# Designing a minibinder for an NADPH-dependent FMN reductase

Target, NADPH-dependent FMN reductase from Bacillales: MITLKKVVTIYGGNSKNSRLYGLYKRVDQYLVDNHYEHHSIFVCDLPSDALIKGNFEDREILNAHKKVEDAEMVIIITPVYKSSFSGILKTYLDLLPEKIFHGKTVLPFAMGGTNAHVLMLDYALKPVITYLASKNILKGGFIHNSQIEKIHEDEYYIKDQAEERIVCELDRLEMYDYRGIEV

Starting binder: SEEEEKFEKDAEWLMEIFKEAFEEGFGVPLNREPVEKVADRYVDNYGIKLSPSQFQELVDRMWKYVLENQ

Predicted structure:
């Protein structure tokens, strides 16, 4: 029996009309082209009241959690806000069950307007992922806003440097098992 | 040499990024070891290839900046 490996992307952008969504689309294309079963959680589409008030039992929140539970690999995509990851991403991460990332590889990506903010991957986001119990947190990539341009509705241009960074990190998804041991 | 000129351009650019992070108070190292991790993150994320000696020169410049701006 042949089954595709399941990947869930948690998209922490406030809208799907930004350059960050261009990054998401490139990630999705890579996963489809490489025969992954790709599921997506757009935090901005989840019920705002449930996120803000911490409704752990909201049906749409529980459905999103099931996508995470079922996945072997988790990709996180976030804008850089105030030198950190987005507030709406944090509202969703706060609702996740304890140890939800146990046994999963996690790959973070961030986009921002300041190259100095690459460090938010290491100092802001990774501590949260570590608390959620992933033992295989990939380095991830920071992409400067200038590297992705929106050309038309649903069409983005990604400069070569960013393309290489994105593909390089995605190629690492299966380099190590969920324990961080090279296979 | 061309190699020396490339390193100096890359190092200058990476130092600008480091100085900006330092001035924002983001990831301010108290000793040399964290500086090496920052330098490693930079060269990896931006695809800059350095020899071991070039890498240590970069770290030396970053650490010198920290010492001068405490």
């Amino acid at each position: 029996m042949i089954t595709l490996k399941k990947v869930v992307t948690i998209y922490g952008g406030n809208s799907k009309n930004s350059r960050l969504y261009g990054l998401y689309k490139r990630v999705d294309q890579y996963l489809v082209d490489n025969h992954y079963e790709h599921h997506s959680i757009f935090v901005c589409d989840l019920p705002s009241d449930a996120l803000i008030k911490g409704n752990f039992e909201d049906r749409e929140i529980l459905n999103a959690h099931k996508k995470v539970e079922d996945a072997e690999m988790v990709i996180i995509i976030t804008p850089v806000y105030k030198s950190s990851f987005s507030g709406i991403l944090k509202t969703y991460l706060d609702l996740l069950p304890e140890k939800i990332f146990h046994g999963k590889t996690v790959l973070p990506f961030a986009m921002g307007g300041t190259n100095a903010h690459v460090l938010m991957l290491d100092y802001a986001l990774k501590p949260v992922i570590t608390y959620l119990a992933s033992k295989n947190i990939l380095k991830g990539g920071f992409i400067h806003n200038s590297q992705i341009e929106k050309i038309h509705e649903d069409e983005y241009y990604i400069k070569d440097q960013a393309e290489e960074r994105i593909v390089c990190e995605l190629d690492r998804l299966e380099m190590y098992d969920y324990r961080g041991i090279e296979v | 040499s061309e190699e020396e000129e490339k390193f100096e351009k890359d190092a200058e650019w990476l130092m600008e990024i480091f100085k900006e992070a330092f001035e924002e108070g983001f990831g301010v190292p108290l000793n040399r070891e964290p500086v090496e991790k920052v330098a490693d993150r930079y060269v990896d994320n931006y695809g800059i290839k350095l020899s071991p000696s070039q890498f240590q020169e970069l770290v030396d410049r970053m650490w010198k900046y920290v010492l001068e701006n405490q």

All structures and binding effects here are a prediction model's estimates, presumably sensible but never measured.

## Design 1

Q: What do W13F in helix 1 and N45Q in helix 2 do to the starting binder?

A: They are predicted to diminish binding. Originally, binder Trp13 rests on target Asn115, while binder Asn45 hydrogen-bonds to the target backbone at Phe142 and Arg165. Glutamine may be too long for those bonds, but the variant cannot be placed reliably, and neither substitution is isolated.

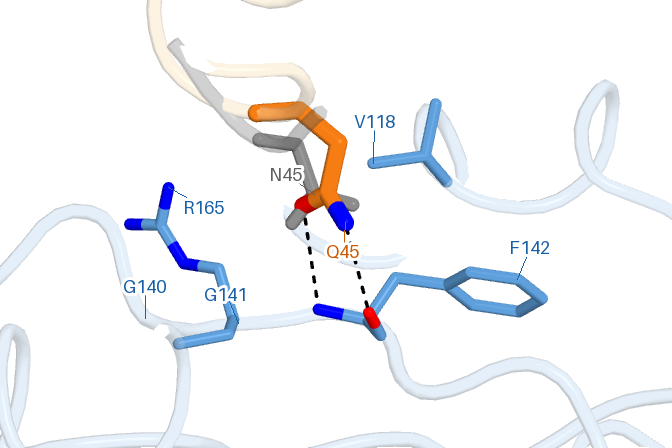
N45Q near target Phe142 and Arg165, with the old side chain gray, the new one orange and target residues blue. Throughout, dashed lines are the polar contacts of just the one model drawn; only those that persist from model to model count as bonds in the text.

## Design 2

Q: How does N45Q fare alongside A21S, V43A and K64E?

A: This design ranks worse than the parent sequence, still the starting binder. Its placement is uncertain. Binder Ala21 only grazed the target, and Val43 and Lys64 made no lasting contact, so suspicion again falls on replacing Asn45.

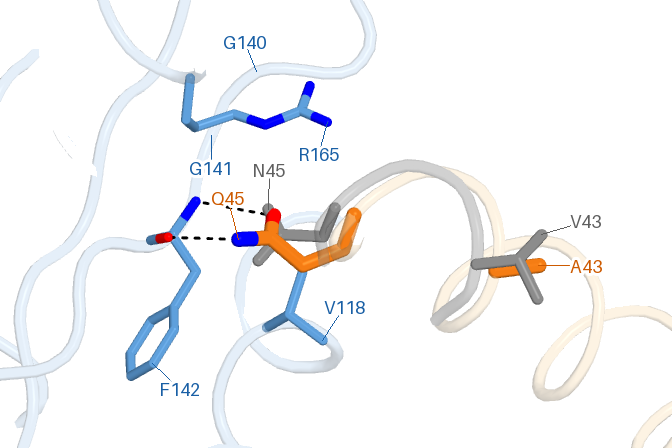
N45Q and V43A, with target Val118, Phe142 and Arg165.

## Design 3

Q: What follows from A21V in helix 1 and Y46S in helix 2?

A: A predicted loss. Binder Tyr46 packed against and hydrogen-bonded to target Asn115, whereas the small serine merely brushes target Gln161. The binder shifts: its Val21 settles against target Asn115 and Ala116, and its Ile17 and Glu20 leave that alanine. Either substitution could be responsible.

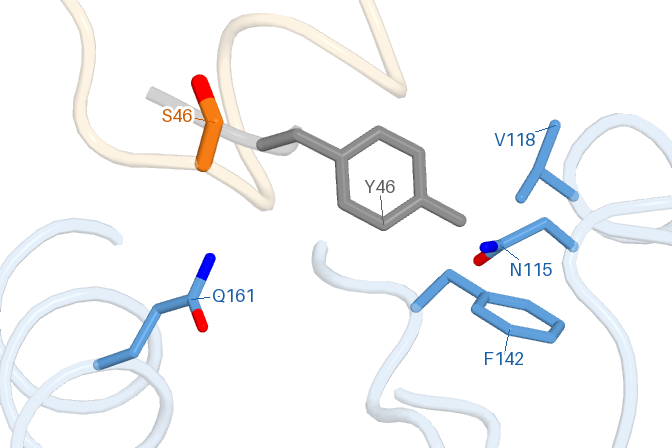
Y46S, with target Asn115, Val118 and Gln161.

## Design 4

Q: What happens with A21I, F26Y, R41I and D44S?

A: A much weaker binder is expected, with no dependable placement. Binder Arg41 formed a salt bridge with target Asp122, and binder Asp44 paired with target Lys139, Arg165 and Arg172. Removing both charges from helix 2 is a plausible cause, though the other substitutions may contribute.

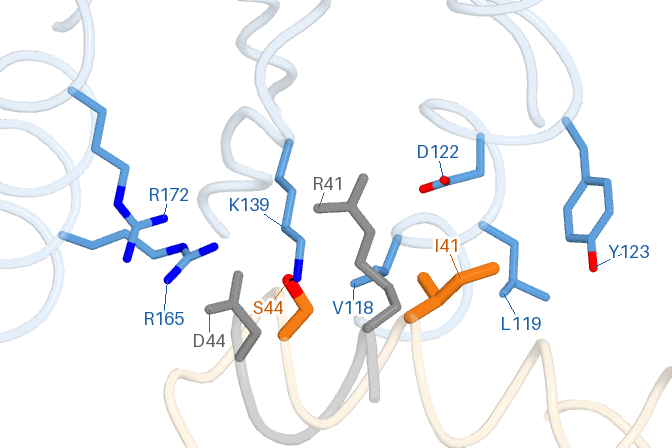
R41I and D44S, with target Asp122, Lys139, Arg165 and Arg172.

## Design 5

Q: How does helix 1 respond to I17R and E20T?

A: The design ranks worse. Both new side chains keep the old packing around target Asn115 and Ala116, so local contacts do not explain the result. Farther away, binder Asp44 loses its salt bridge to target Arg172.

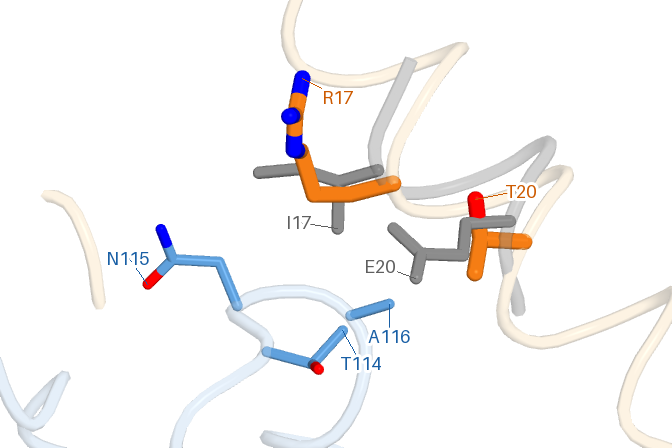
I17R and E20T, with target Thr114, Asn115 and Ala116.

## Design 6

Q: What comes of combining W13H, F26H, R41K and Y46R?

A: A large predicted loss, with no clear bound arrangement. More polar groups replace the aromatics that lay against target Asn115 and Leu119. Lysine retains the charge of binder Arg41 but lacks its branched guanidinium group, so it may struggle to engage both target Asp122 and the target backbone at Lys139 and Gly140.

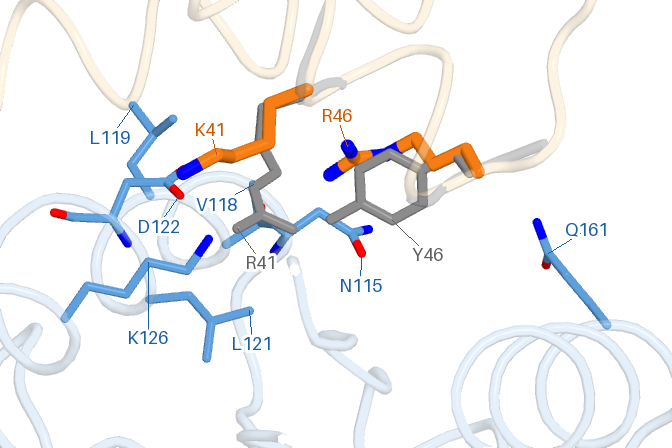
R41K and Y46R overlaid on the parent's pose, with target Asn115, Asp122 and Gln161.

## Design 7

Q: What do E24L in helix 1 and Y46F in helix 2 do?

A: They are predicted to boost binding, and both enter the parent sequence. Binder Phe46 gives up tyrosine's hydrogen bonds to target Asn115 but packs against both that residue and target Val118. Binder Leu24 forfeits a hydrogen bond to target His117, while binder Glu20 gains one to target Thr114. Nonpolar packing may outweigh the lost bonds, though neither substitution can take sole credit.

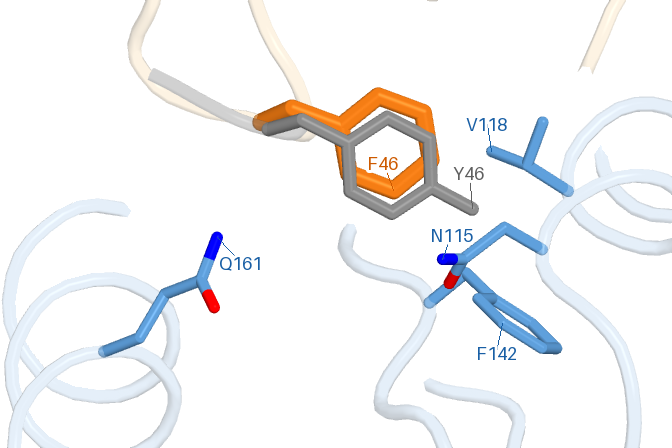
Y46F, with target Asn115, Val118 and Phe142.

## Design 8

Q: How do E20I, F26H, R41N and Y42L fare?

A: The design ranks far worse and cannot be positioned with confidence. In the parent sequence, loop residue Phe26 lay against a target patch including Leu119 and Tyr123, which polar histidine may suit poorly. The binder also loses the side chains that bonded to target Thr114 and Asp122, leaving several possible causes.

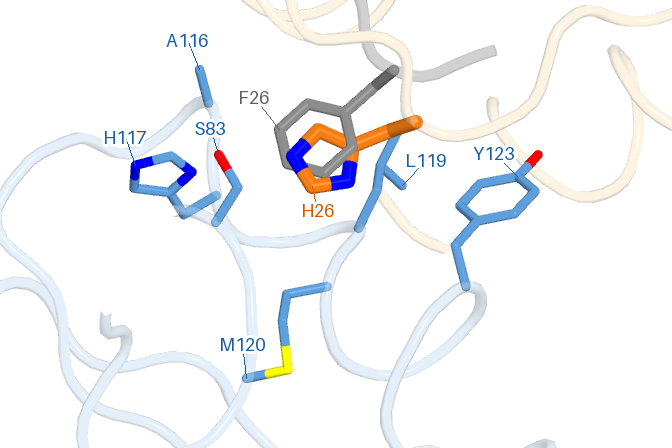
F26H, with target Ser83, Leu119 and Tyr123.

## Design 9

Q: What is the effect of M15L and F22T in helix 1?

A: A predicted gain, and both are carried forward. Neither position steadily touches the target before or after. Binder Ile17 regains contact with target Ala116, and binder Phe26 reaches target Met120, suggesting an indirect effect through the binder's own packing.

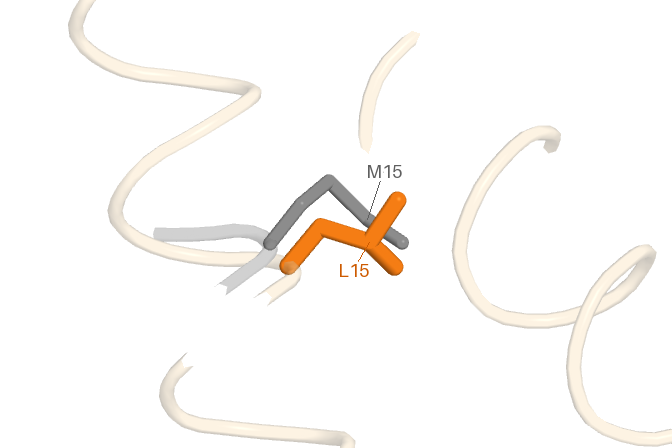
M15L, with no target residue near enough to draw.

## Design 10

Q: What about F26I and V28Q in the loop, with P34A in helix 2 and M62L in helix 3?

A: This is expected to be a stronger binder and becomes the parent sequence. Binder Ile26 keeps the ring's contacts with target Ser83 and Leu119, trading target Met120 and Tyr123 for His117. Binder Gln28 and Ala34 only skim target Tyr123, and binder Leu62 makes no steady contact. Replacing proline might also stabilize helix 2, but the contributions cannot be separated.

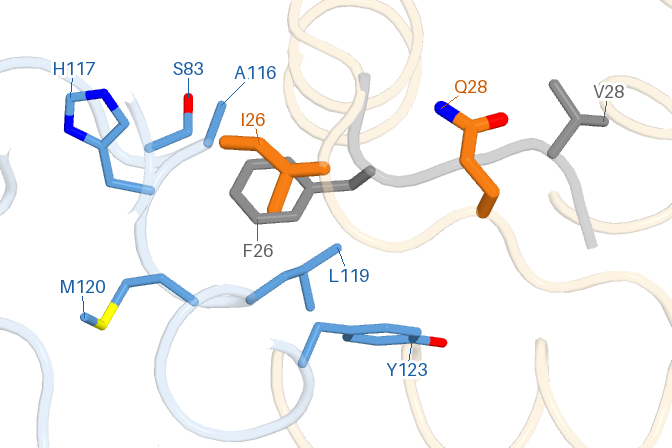
F26I and V28Q, with target Ser83, His117, Leu119 and Tyr123.

## Design 11

Q: Where do A21S and R41A leave the binder?

A: It ranks worse. Binder Arg41 lay along target Val118, Leu121 and Lys139, paired with target Asp122 and hydrogen-bonded to the target backbone. Alanine hardly reaches the aspartate. That loss probably outweighs the new packing of binder Ser21 against target Ala116.

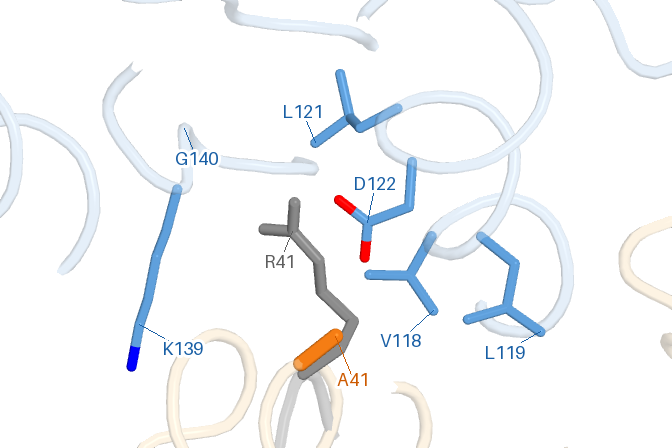
R41A, with target Val118, Asp122, Lys139 and Gly140.

## Design 12

Q: How does helix 2 take D40E and F46I?

A: The pair is predicted to diminish binding sharply. Binder Glu40 loses aspartate's salt bridge to target Lys139, although binder Asp44 picks one up. Binder Ile46 stays against target Asn115 and gains a backbone hydrogen bond to target Gln161, but leaves target Val118. Preserving charge and hydrophobicity apparently does not preserve fit.

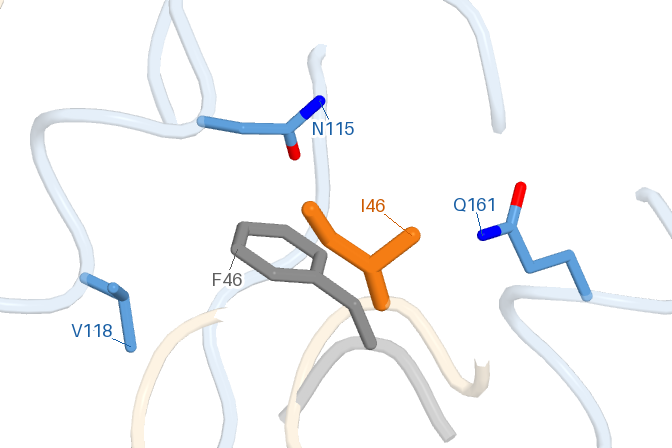
F46I, with target Asn115, Val118 and Gln161.

## Design 13

Q: What results from I17Y and N45I?

A: A large predicted loss. Binder Tyr17 keeps its predecessor's partners. Binder Ile45 still rests on target Val118 and Phe142, but the hydrogen bonds to target Phe142 and Arg165 disappear. Asparagine's short amide seems to serve this exposed backbone in a way a hydrocarbon cannot.

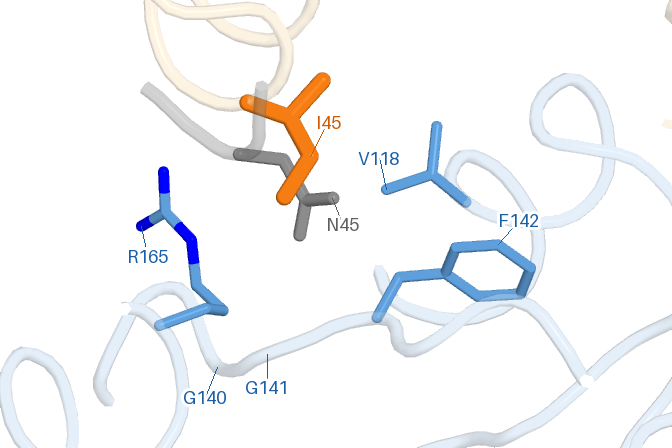
N45I, with target Val118, Phe142 and Arg165.

## Design 14

Q: What happens with W13Q, P29I, R41W and N45V?

A: The design ranks far worse, and its placement is unresolved. Binder Trp13 and Pro29 made only glancing contacts. The likelier cause is replacing binder Arg41 and Asn45, since tryptophan cannot form the salt bridge and valine has no amide.

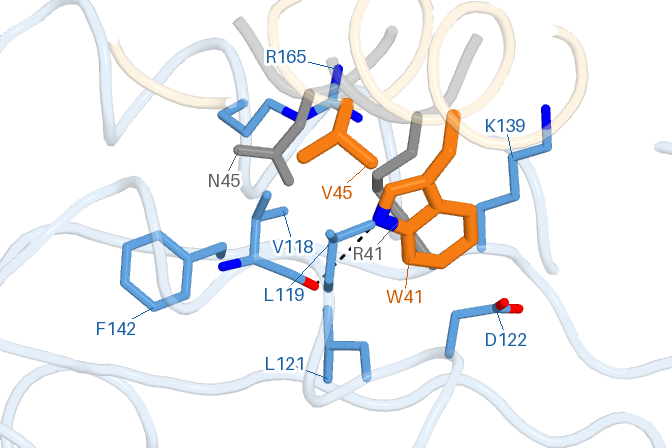
R41W and N45V, with target Asp122, Lys139 and Phe142.

## Design 15

Q: How do E20K in helix 1 and Y42H in helix 2 compare with the parent sequence?

A: A weaker binder is expected. Binder Lys20 stays against target Ala116 but loses glutamate's hydrogen bond and packing with target Thr114. Binder His42 retains tyrosine's contacts with target Val118 and Leu119, though its smaller, more polar ring may cover them less well.

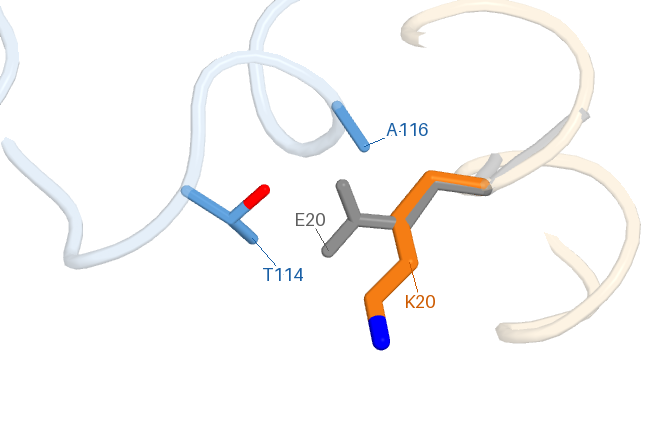
E20K, with target Thr114 and Ala116.

## Design 16

Q: What do P29M in the loop and Y42A in helix 2 bring?

A: A predicted loss. Binder position 29 remains peripheral, while Ala42 loses tyrosine's hold on target Val118 and Leu119. New contact between binder Phe46 and target Phe142 apparently cannot make up for it.

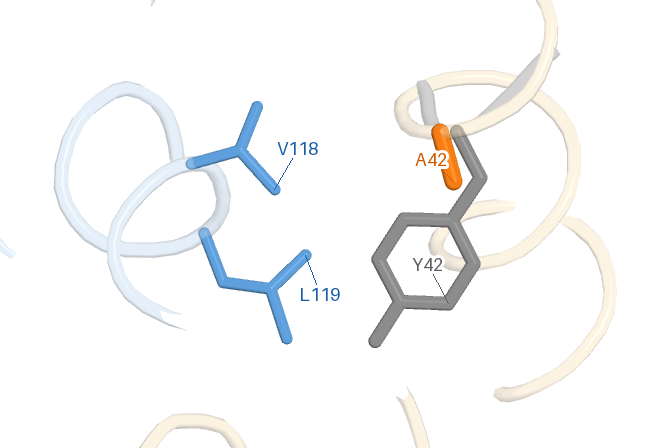
Y42A, with target Val118 and Leu119.

## Design 17

Q: What is the effect of A34S and V38L in helix 2?

A: They are predicted to diminish binding greatly. Binder Leu38 keeps valine's contact with target Leu119 and adds target Tyr123, which binder position 34 no longer grazes. Binder Ile26 loses target His117. Crowding by leucine is possible, but the contacts do not explain so large a change.

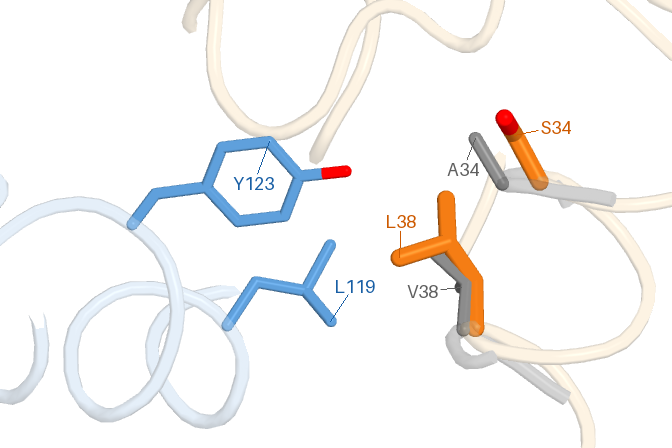
V38L and A34S, with target Leu119 and Tyr123.

## What the target wants

Design 10 is the best overall and ranks far better than the start. It carries M15L, F22T, E24L, F26I, V28Q, P34A, Y46F and M62L.

Final binder: SEEEEKFEKDAEWLLEIFKEATELGIGQPLNREAVEKVADRYVDNFGIKLSPSQFQELVDRLWKYVLENQ

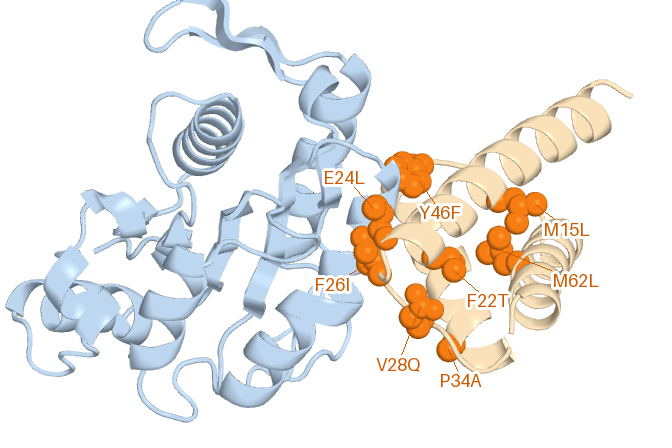
The final complex, with the target pale blue, the binder pale orange and side chains changed from the start as orange spheres.

The predictions favor polar anchors on binder helix 2: Arg41 for target Asp122 and nearby backbone, Asn45 for the backbone of target Phe142, and Asp40 and Asp44 for the target's basic Lys139, Arg165 and Arg172.

Beside these, they favor hydrophobic cover for target Val118 and Leu119, supplied by the binder's compact Val38, aromatic Tyr42 and Phe46, and loop residue Ile26. On binder helix 1, they favor Ile17 against target Asn115 and Ala116, and Glu20 as a hydrogen-bond partner for target Thr114.

They argue against replacing binder Arg41 or Asn45, even with similar residues, shrinking the side chains at binder positions 42 and 46, or lengthening those at 38 and 40. Because every design combines substitutions, these preferences for individual positions remain inferences.